The target was the cell division protein ZipA from a Xanthomonadales bacterium, possibly a single domain of it: MGYEKIVTLFIHAKDGQQFDWYMINTAAEKVGLEFGKDNIFHRYNGFGDDKQLIFLVANMLKPGVFQPDLRTTGLVFIMTLPATMPALDMWDTMFPVGERMAELLGGKLTDENHHIFSRQRIASMREEMREFDHQHHS

The starting binder was a nanobody of 113 residues: EVQLVESGGGVVQPGGSLRLSCVASRINIRLTLMAWYRQTPGNQRDWLATIFPFGSTNYADSVKGRFTVSRDNAKNTVYLQMNSLRPEDTALYYCRDIMRGYWGQGTLVTVSS

Co-folded model of the target and the binder:
């Protein structure tokens, strides 16, 4: 029986670099994120009034939001479980977006411990998502 | 079933204070983004404040410095402390679980002399 959990990814700027608003917003548009009035990015499944939120992208630095004059050294991707979609489907959306966004920004994609994702870690994460879904589909 | 129940609304004079509460059931507020919104007749709901899972907070310019969002994880409750209230703060106030899209029923705040 699974509990609620948060699943996160981080994008870090490489040494001596920062991401500015233009870089972040341009990358976000290319990967289909929407900037909200709450000053964070949202990724939805679907369109219109019945779209479902998959994950958010926030500034790793306080206060966790983005502004046009802001520079940052990191982004955090957040998905919350359980949700209205299977966890594996959410992960399979969030992780490739994280990889592409890190590429566009020239940054590094890591877990919460600042470790880059090996193939083994990726497989482990997908298995964790499958197990979560199994425990929440009875 | 997930429920968000706001309370603490009422009538207050300009310059006064109120504290709104949002009690959540069947979700854990520390594992999601919780937010407050308000709505006046004929308008869309306006975002006011967000509290992140890790405790950071963000505010709309219209309320920054006057409103404070906080939470008590043990009571699974989110608060909105509203100070220096103005007549234009009169509205129906809602809490929301942003990640899942749940809304409460709202609590009415009226600021009038």
């Amino acid at each position: 029986m699974g509990y609620e959990k948060i699943v996160t990814l981080f994008i870090h700027a490489k040494d001596g670099q920062q991401f500015d608003w233009y870089m972040i917003n341009t990358a976000a548009e290319k990967v289909g994120l929407e900037f909200g009035k709450d000053n964070i990015f949202h990724r939805y499944n679907g369109f219109g009034d019945d779209k479902q939120l998959i994950f958010l992208v926030a500034n790793m630095l306080k206060p966790g939001v983005f502004q046009p004059d802001l520079r940052t050294t990191g982004l955090v991707f957040i998905m919350t479980l359980p949700a209205t979609m299977p966890a594996l489907d959410m992960w399979d959306t969030m992780f490739p977006v994280g990889e592409r966004m890190a590429e566009l920004l020239g940054g590094k994609l890591t877990d919460e411990n600042h470790h880059i994702f090996s193939r083994q870690r990726i497989a482990s994460m997908r298995e964790e998502m499958r197990e979560f879904d199994h425990q929440h589909h009875s | 079933e997930v429920q968000l129940v706001e309370s603490g609304g009422g009538v207050v004079q300009p310059g006064g204070s109120l504290r709104l509460s949002c009690v959540a059931s069947r979700i854990n507020i520390r594992l999601t983004l919780m937010a407050w919104y308000r709505q006046t007749p004929g308008n869309q709901r306006d975002w006011l404040a967000t509290i992140f899972p890790f405790g950071s907070t963000n505010y709309a310019d219209s309320v920054k410095g006057r409103f404070t969002v906080s939470r008590d994880n043990a009571k699974n409750t989110v608060y909105l402390q509203m100070n220096s209230l103005r007549p234009e703060d009169t509205a129906l106030y809602y809490c929301r679980d942003i990640m899942r899209g749940y809304w409460g029923q709202g609590t009415l705040v009226t600021v009038s002399s």

The site lay mainly across the target's β-strands, which presented the hydrophobic side chains of Ile6, Ile40, Leu53, Phe55, Leu56 and Ile78. Around them, loops contributed Glu4, Lys37, Asp38, Pro63 to Val65, and Pro82. The nanobody met this surface with all three CDRs and its framework Trp47. Residues are numbered sequentially along each chain, not by an antibody scheme. All structures and binding effects described here were computed rather than measured. Each variant was built on the running best, initially the starting nanobody, and compared with it.

The first variant was Phe52Ala + Asn58Ile, both in CDR2. Phe52 had rested against the target's Ile40, Ala58 and Gly64, while Asn58 hydrogen-bonded to the backbone of target Asp38 and touched Val65. Predicted affinity fell, and no reliable binding geometry emerged. Alanine gives up an aromatic ring and isoleucine a polar amide, so either loss could have been responsible.

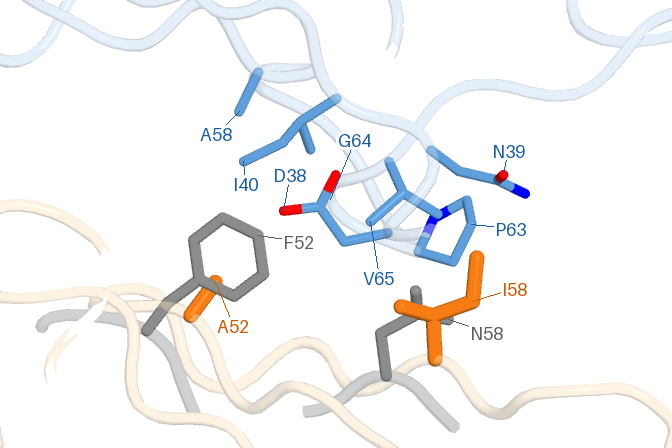
Phe52Ala + Asn58Ile near target Asp38, Ile40, Gly64 and Val65, with old side chains gray, new ones orange and target residues blue. Dashes in these pictures mark polar contacts in a single prediction; some don't hold up in repeat predictions, and the text doesn't count them.

Leu31Val + Met99Phe altered CDR1 and CDR3. Leu31 had contacted the target's Glu4 and Ile6, with a backbone hydrogen bond to Thr80; Met99 lay against target Leu53, Leu56, Met79 and Thr80. The variant was a poorer predicted binder and could not be placed with confidence. The shorter valine may have fallen short of target Ile6, but the swaps could not be judged separately.

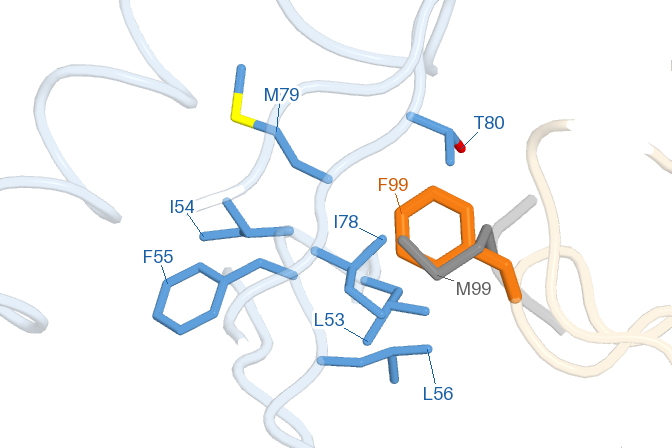
Met99Phe beside target Leu53, Phe55, Leu56 and Ile78.

In Phe52Leu + Pro53Asp, the swaps removed the ring over target Ile40 and the neighbouring CDR2 proline, which touched target Ile6. This pair underperformed in silico, leaving the complex uncertain. A carboxylate is costly to bury against isoleucine, and losing proline may also have loosened the loop.

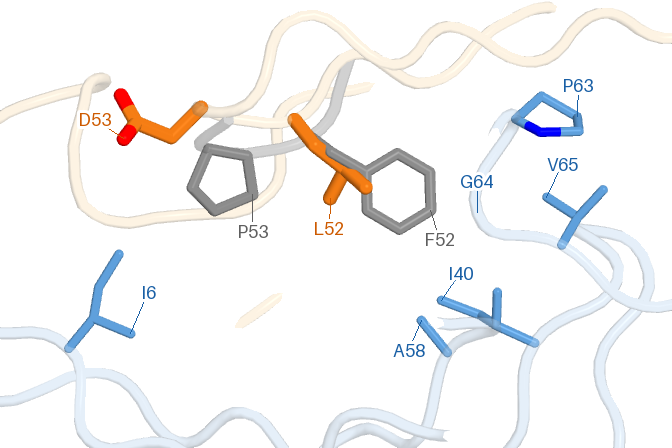
Phe52Leu + Pro53Asp, overlaid on the earlier pose, with target Ile6, Ile40 and Ala58.

Thr32His + Arg100Lys involved a CDR1 threonine that grazed target Thr80 and a CDR3 arginine that hydrogen-bonded to the backbone of target Pro82. Predicted affinity dropped, with no dependable pose. Lysine preserves the charge but lacks arginine's reach and broad hydrogen-bonding group, which may have mattered, as may the bulk of histidine.

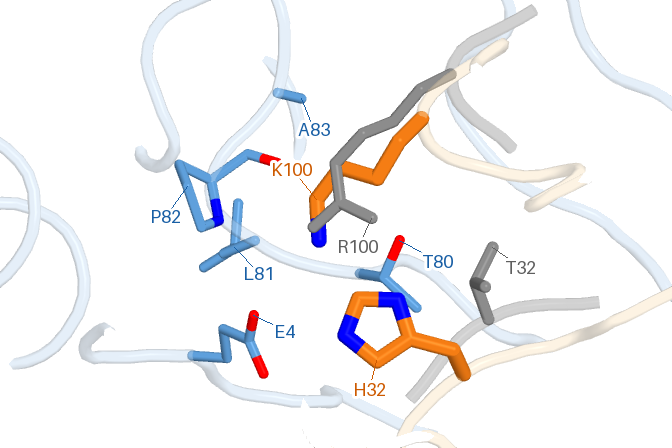
Thr32His + Arg100Lys near target Thr80, Leu81 and Pro82.

Next came Asn58Leu + Met99Phe, replacing the amide bonded to target Asp38 and the methionine beside target Leu53 and Leu56. The result was a poorer predicted binder whose placement was unresolved. Leucine cannot supply the amide's hydrogen bond and might crowd the adjacent target loops, though the ring's contribution remained unknown.

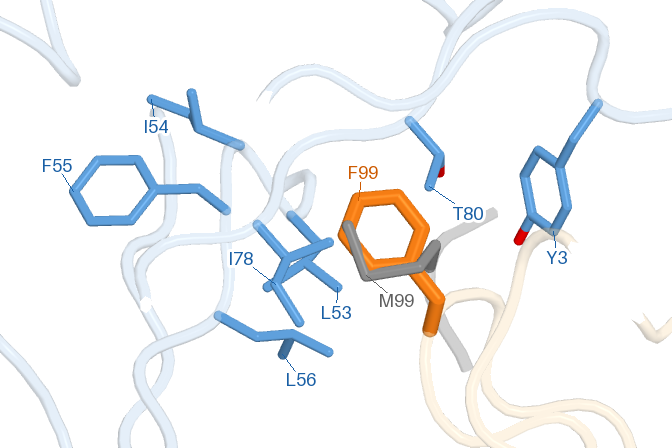
Met99Phe among target Leu53, Phe55, Leu56 and Thr80.

Thr57Met + Asn58Leu changed adjacent CDR2 residues, one lightly touching target Pro63 and the other contacting target Asp38 and Val65. In silico, the variant underperformed and found no convincing orientation. This edge of the site may have had little room for larger hydrophobic side chains.

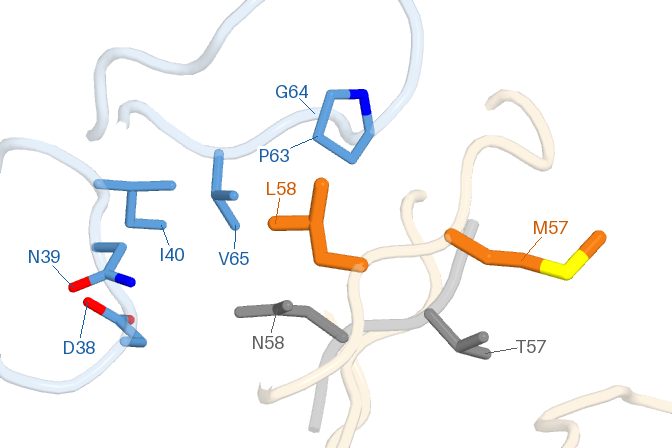
Thr57Met + Asn58Leu beside target Asp38, Pro63 and Val65.

Asn28Ile + Phe52Ser paired a CDR1 residue, whose backbone hydrogen-bonded to target Glu4, with the ring against target Ile40 and Ala58. Predicted affinity fell, and the binding mode was undetermined. Each swap plausibly mismatched its surroundings, putting a hydrocarbon beside an acid and a small hydroxyl on a nonpolar patch.

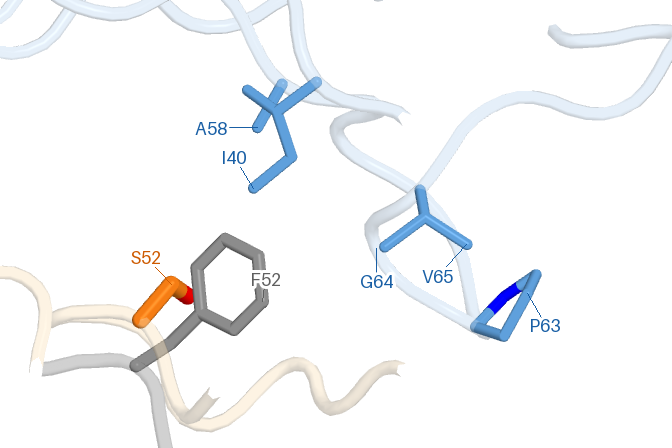
Phe52Ser near target Ile40, Ala58 and Gly64.

With Asn28Phe + Arg100Ile, the residues bonded to target Glu4 and Pro82 both became hydrophobic. The variant underperformed in silico and yielded no trustworthy complex. Neither new side chain can donate a hydrogen bond, a likely handicap on this polar rim.

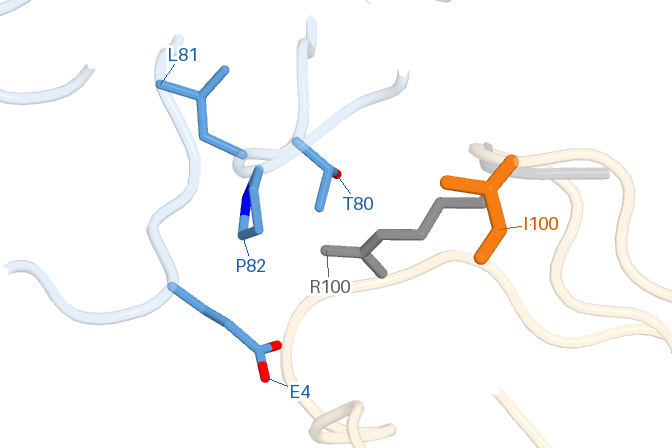
Arg100Ile, overlaid on the earlier pose, near target Glu4 and Pro82.

Pro53Asp + Arg100Thr replaced the binder's partners for target Ile6 and Pro82, respectively. It was a poorer predicted binder, again without a settled pose. Threonine was probably too short to stand in for arginine, and aspartate brought charge to a hydrophobic contact.

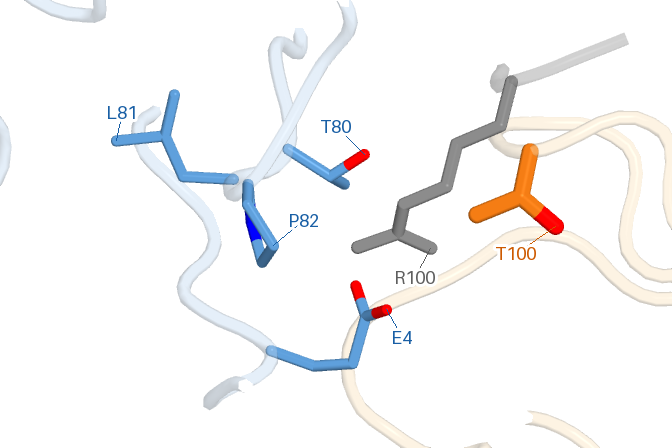
Arg100Thr near target Thr80, Leu81 and Pro82.

Phe52Asn + Asn58Thr returned to the CDR2 positions facing target Ile40 and Asp38. Predicted affinity declined, and the nanobody could not be positioned reliably. Asparagine offers little of a ring's nonpolar surface, while the branched threonine may have fitted poorly at binder position 58.

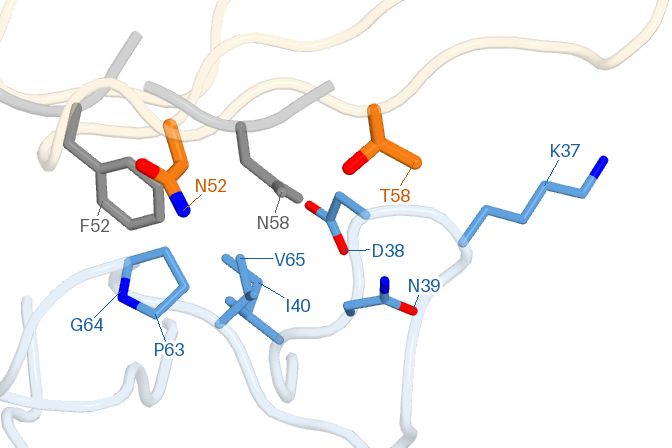
Phe52Asn + Asn58Thr with target Asp38, Ile40 and Val65.

Arg30Leu + Met99Leu exchanged a CDR1 arginine that only brushed target Ile6 and the methionine lying between target Leu53 and Thr80. The pair underperformed in silico. Both swaps put leucine near hydrophobic target residues, and without a credible pose there were no contacts to explain the loss.

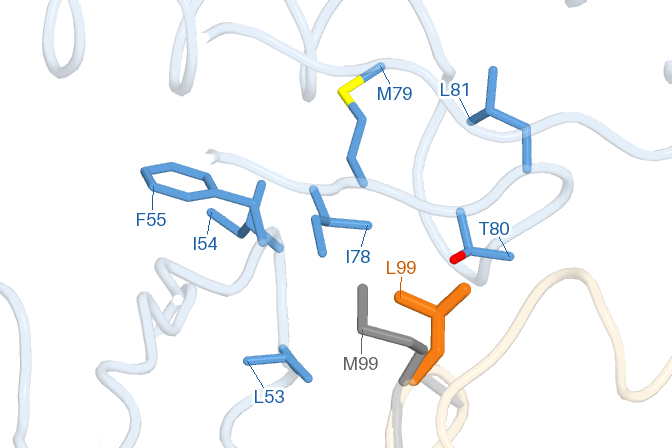
Met99Leu, overlaid on the earlier pose, beside target Leu53, Phe55 and Met79.

Leu31Asp + Thr32Asp placed acids in CDR1, where leucine had contacted target Glu4 and Ile6 and threonine had skimmed target Thr80. Predicted affinity fell, and no clear arrangement was found. Repulsion from target Glu4 and lost hydrophobic contact with Ile6 were both plausible causes.

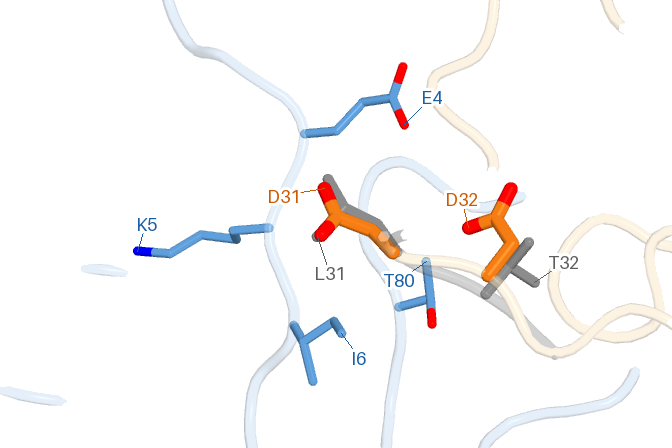
Leu31Asp + Thr32Asp, overlaid on the earlier pose, near target Glu4, Ile6 and Thr80.

Asn58Gly + Met99Phe removed the side chain bonded to target Asp38 and changed the methionine against target Leu53, Leu56, Met79 and Thr80. Predicted affinity rose sharply, and the variant became the running best. Phe99 kept the methionine's partners and reached target Phe55 and Ile78, Gly58 only grazed target Pro63 and Val65, and the binder's Gln44 gained a hydrogen bond to target Lys37. Because Asn58Leu + Met99Phe had underperformed, the residue at binder position 58 evidently mattered. Glycine may have let CDR2 settle closer while the ring filled out the hydrophobic patch, although neither swap was tested alone.

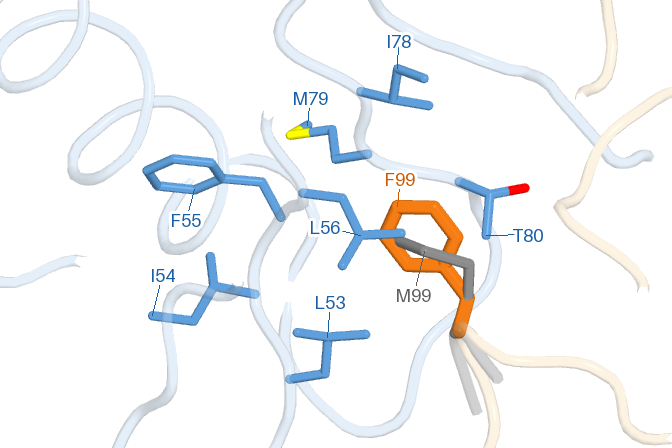
Met99Phe with target Leu53, Phe55, Leu56, Ile78 and Met79.

On this background, Leu33Phe + Ile98Leu altered a CDR1 leucine resting on target Leu56 and a CDR3 isoleucine in slight contact with target Asp38, Leu53 and Leu56. The variant was a much poorer predicted binder. Phe33 added contacts with target Ile40 and Ile78, and Leu98 kept the same faint ones as before. The contacts alone did not explain the loss, though the ring may have crowded the centre of the interface.

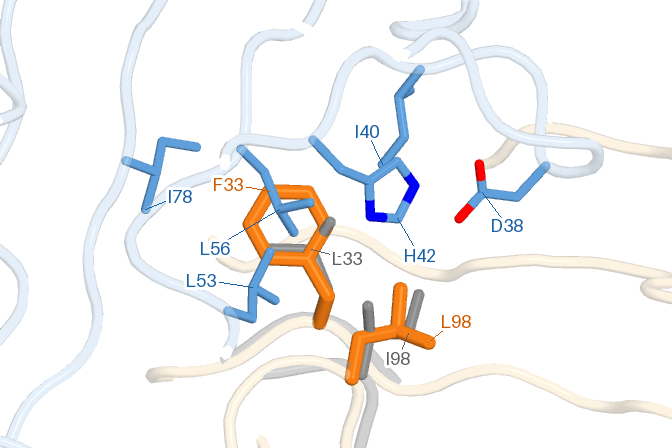
Leu33Phe + Ile98Leu near target Ile40, Leu53, Leu56 and Ile78.

Asn28His + Arg100Asn revisited the residues hydrogen-bonded to target Glu4 and Pro82. Predicted affinity fell steeply. Neither replacement held a lasting contact with the target, suggesting that polarity was insufficient at these positions without suitable length and shape.

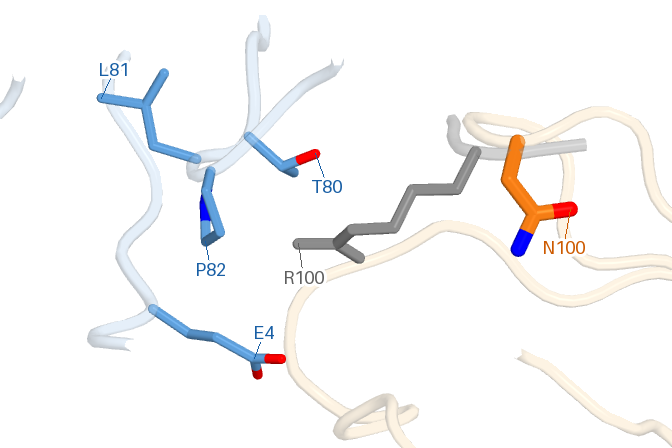
Arg100Asn beside target Glu4, Leu81 and Pro82.

Arg26Tyr + Gly58Glu changed a CDR1 arginine at the fringe of target Met1 and the glycine near target Pro63 and Val65. It underperformed by a wide margin in silico, and the pose became uncertain. Glutamate restored bulk at binder position 58 and brought negative charge toward target Asp38, a likely penalty, although the tyrosine could not be excluded as a cause.

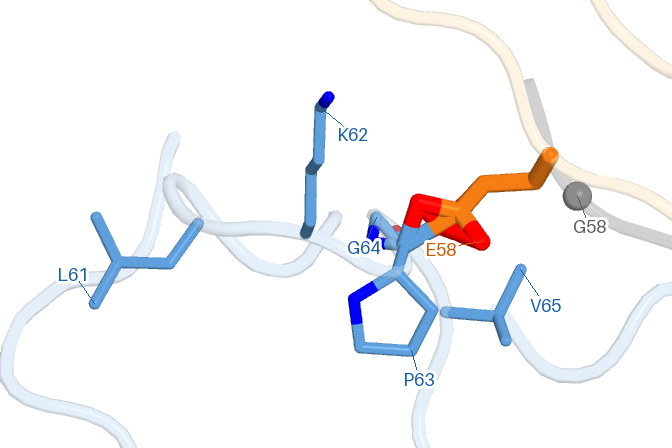
Gly58Glu near target Pro63, Gly64 and Val65.

In Asn28Thr + Leu33Val, the swaps fell on the residue whose backbone bonded to target Glu4 and the leucine against target Leu56. This variant outperformed the running best in silico and replaced it. Thr28 retained the backbone bond and added a side-chain hydrogen bond to target Glu4, while Val33 still touched target Leu56. Elsewhere, the binder's Thr57 formed a backbone-to-backbone hydrogen bond with target Gly64, and its Ile98 settled against target Leu56. The hydroxyl probably suited the carboxylate, and the smaller valine may have allowed a closer approach, but their shares of the gain were not separable.

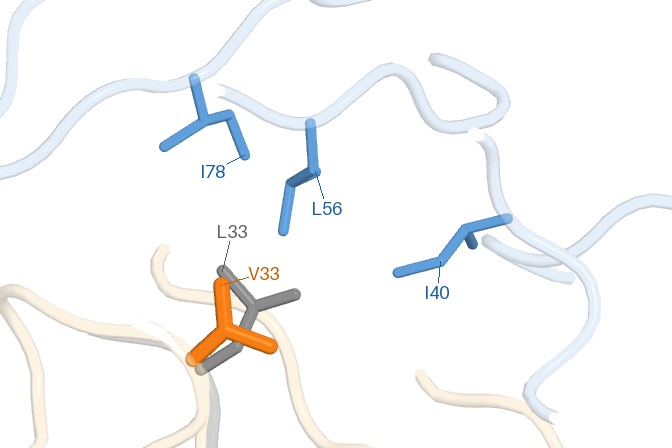
Leu33Val with target Ile40, Leu56 and Ile78.

Phe52Leu + Arg100Thr replaced the ring, which now lay against target Ile40, Ala58, Gly64 and Val65, and the arginine bonded to target Pro82. The outcome was a far poorer predicted binder. Leu52 held target Ala58 and Gly64 but lost Ile40 and Val65, and Thr100 merely brushed target Tyr3. The binder's Phe99 also lost contact with target Phe55, suggesting that the shorter side chains disturbed packing beyond their own positions.

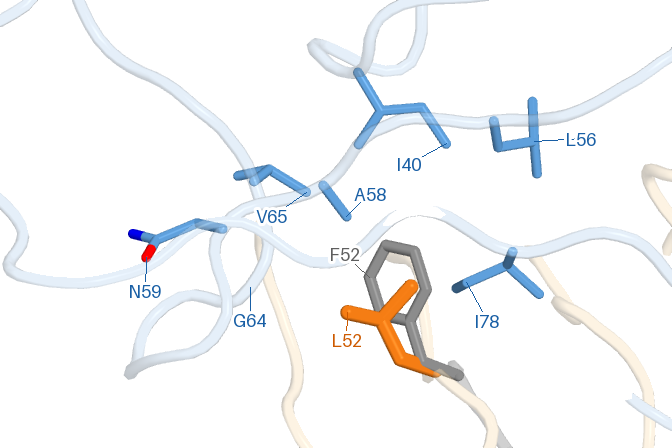
Phe52Leu beside target Ile40, Ala58, Gly64 and Val65.

The best design overall therefore carried Asn28Thr + Leu33Val + Asn58Gly + Met99Phe. It was a far better predicted binder than the starting nanobody, and its interface was modelled with confidence.

Its sequence was: EVQLVESGGGVVQPGGSLRLSCVASRITIRLTVMAWYRQTPGNQRDWLATIFPFGSTGYADSVKGRFTVSRDNAKNTVYLQMNSLRPEDTALYYCRDIFRGYWGQGTLVTVSS

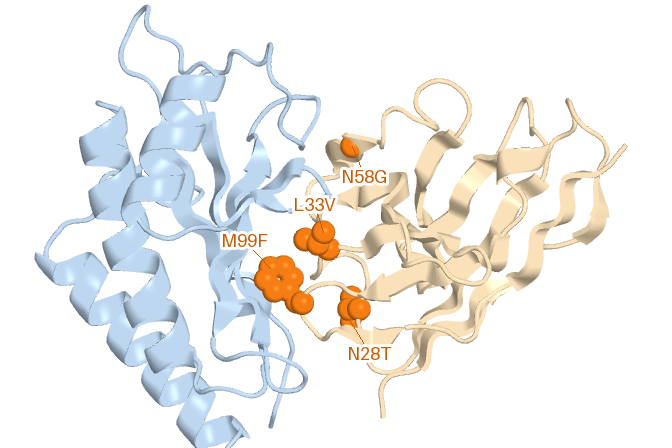
The final complex, with the target pale blue, the binder pale orange and side chains that differ from the start as orange spheres.

Taken together, the predictions favored hydrophobic cover of the target's strands, with side chains sized to each position. The binder's Phe99 spanned the patch around target Leu53, Phe55, Leu56 and Ile78, and its Phe52 spanned target Ile40, Ala58, Gly64 and Val65. Between them, compact aliphatic residues, Val33 and Ile98, met target Leu56. The binder's Leu31 and Pro53 covered target Ile6, supported by Phe54 against target Thr8 and Trp47 against target Asp38 and Val65.

At the rim, the predictions favored a small hydroxyl at binder position 28 for target Glu4, arginine at 100 for the backbone of target Pro82, and glycine at 58, beside the backbone bond from binder Thr57 to target Gly64. They disfavored variants that shrank Phe52, replaced Arg100, put a ring at binder position 33, placed bulky or branched residues at 58, or introduced acids at 31 to 32 or 53. Since every swap was made with a partner, these preferences were inferences from combinations, and Phe99 in particular was favored only in the company of Gly58.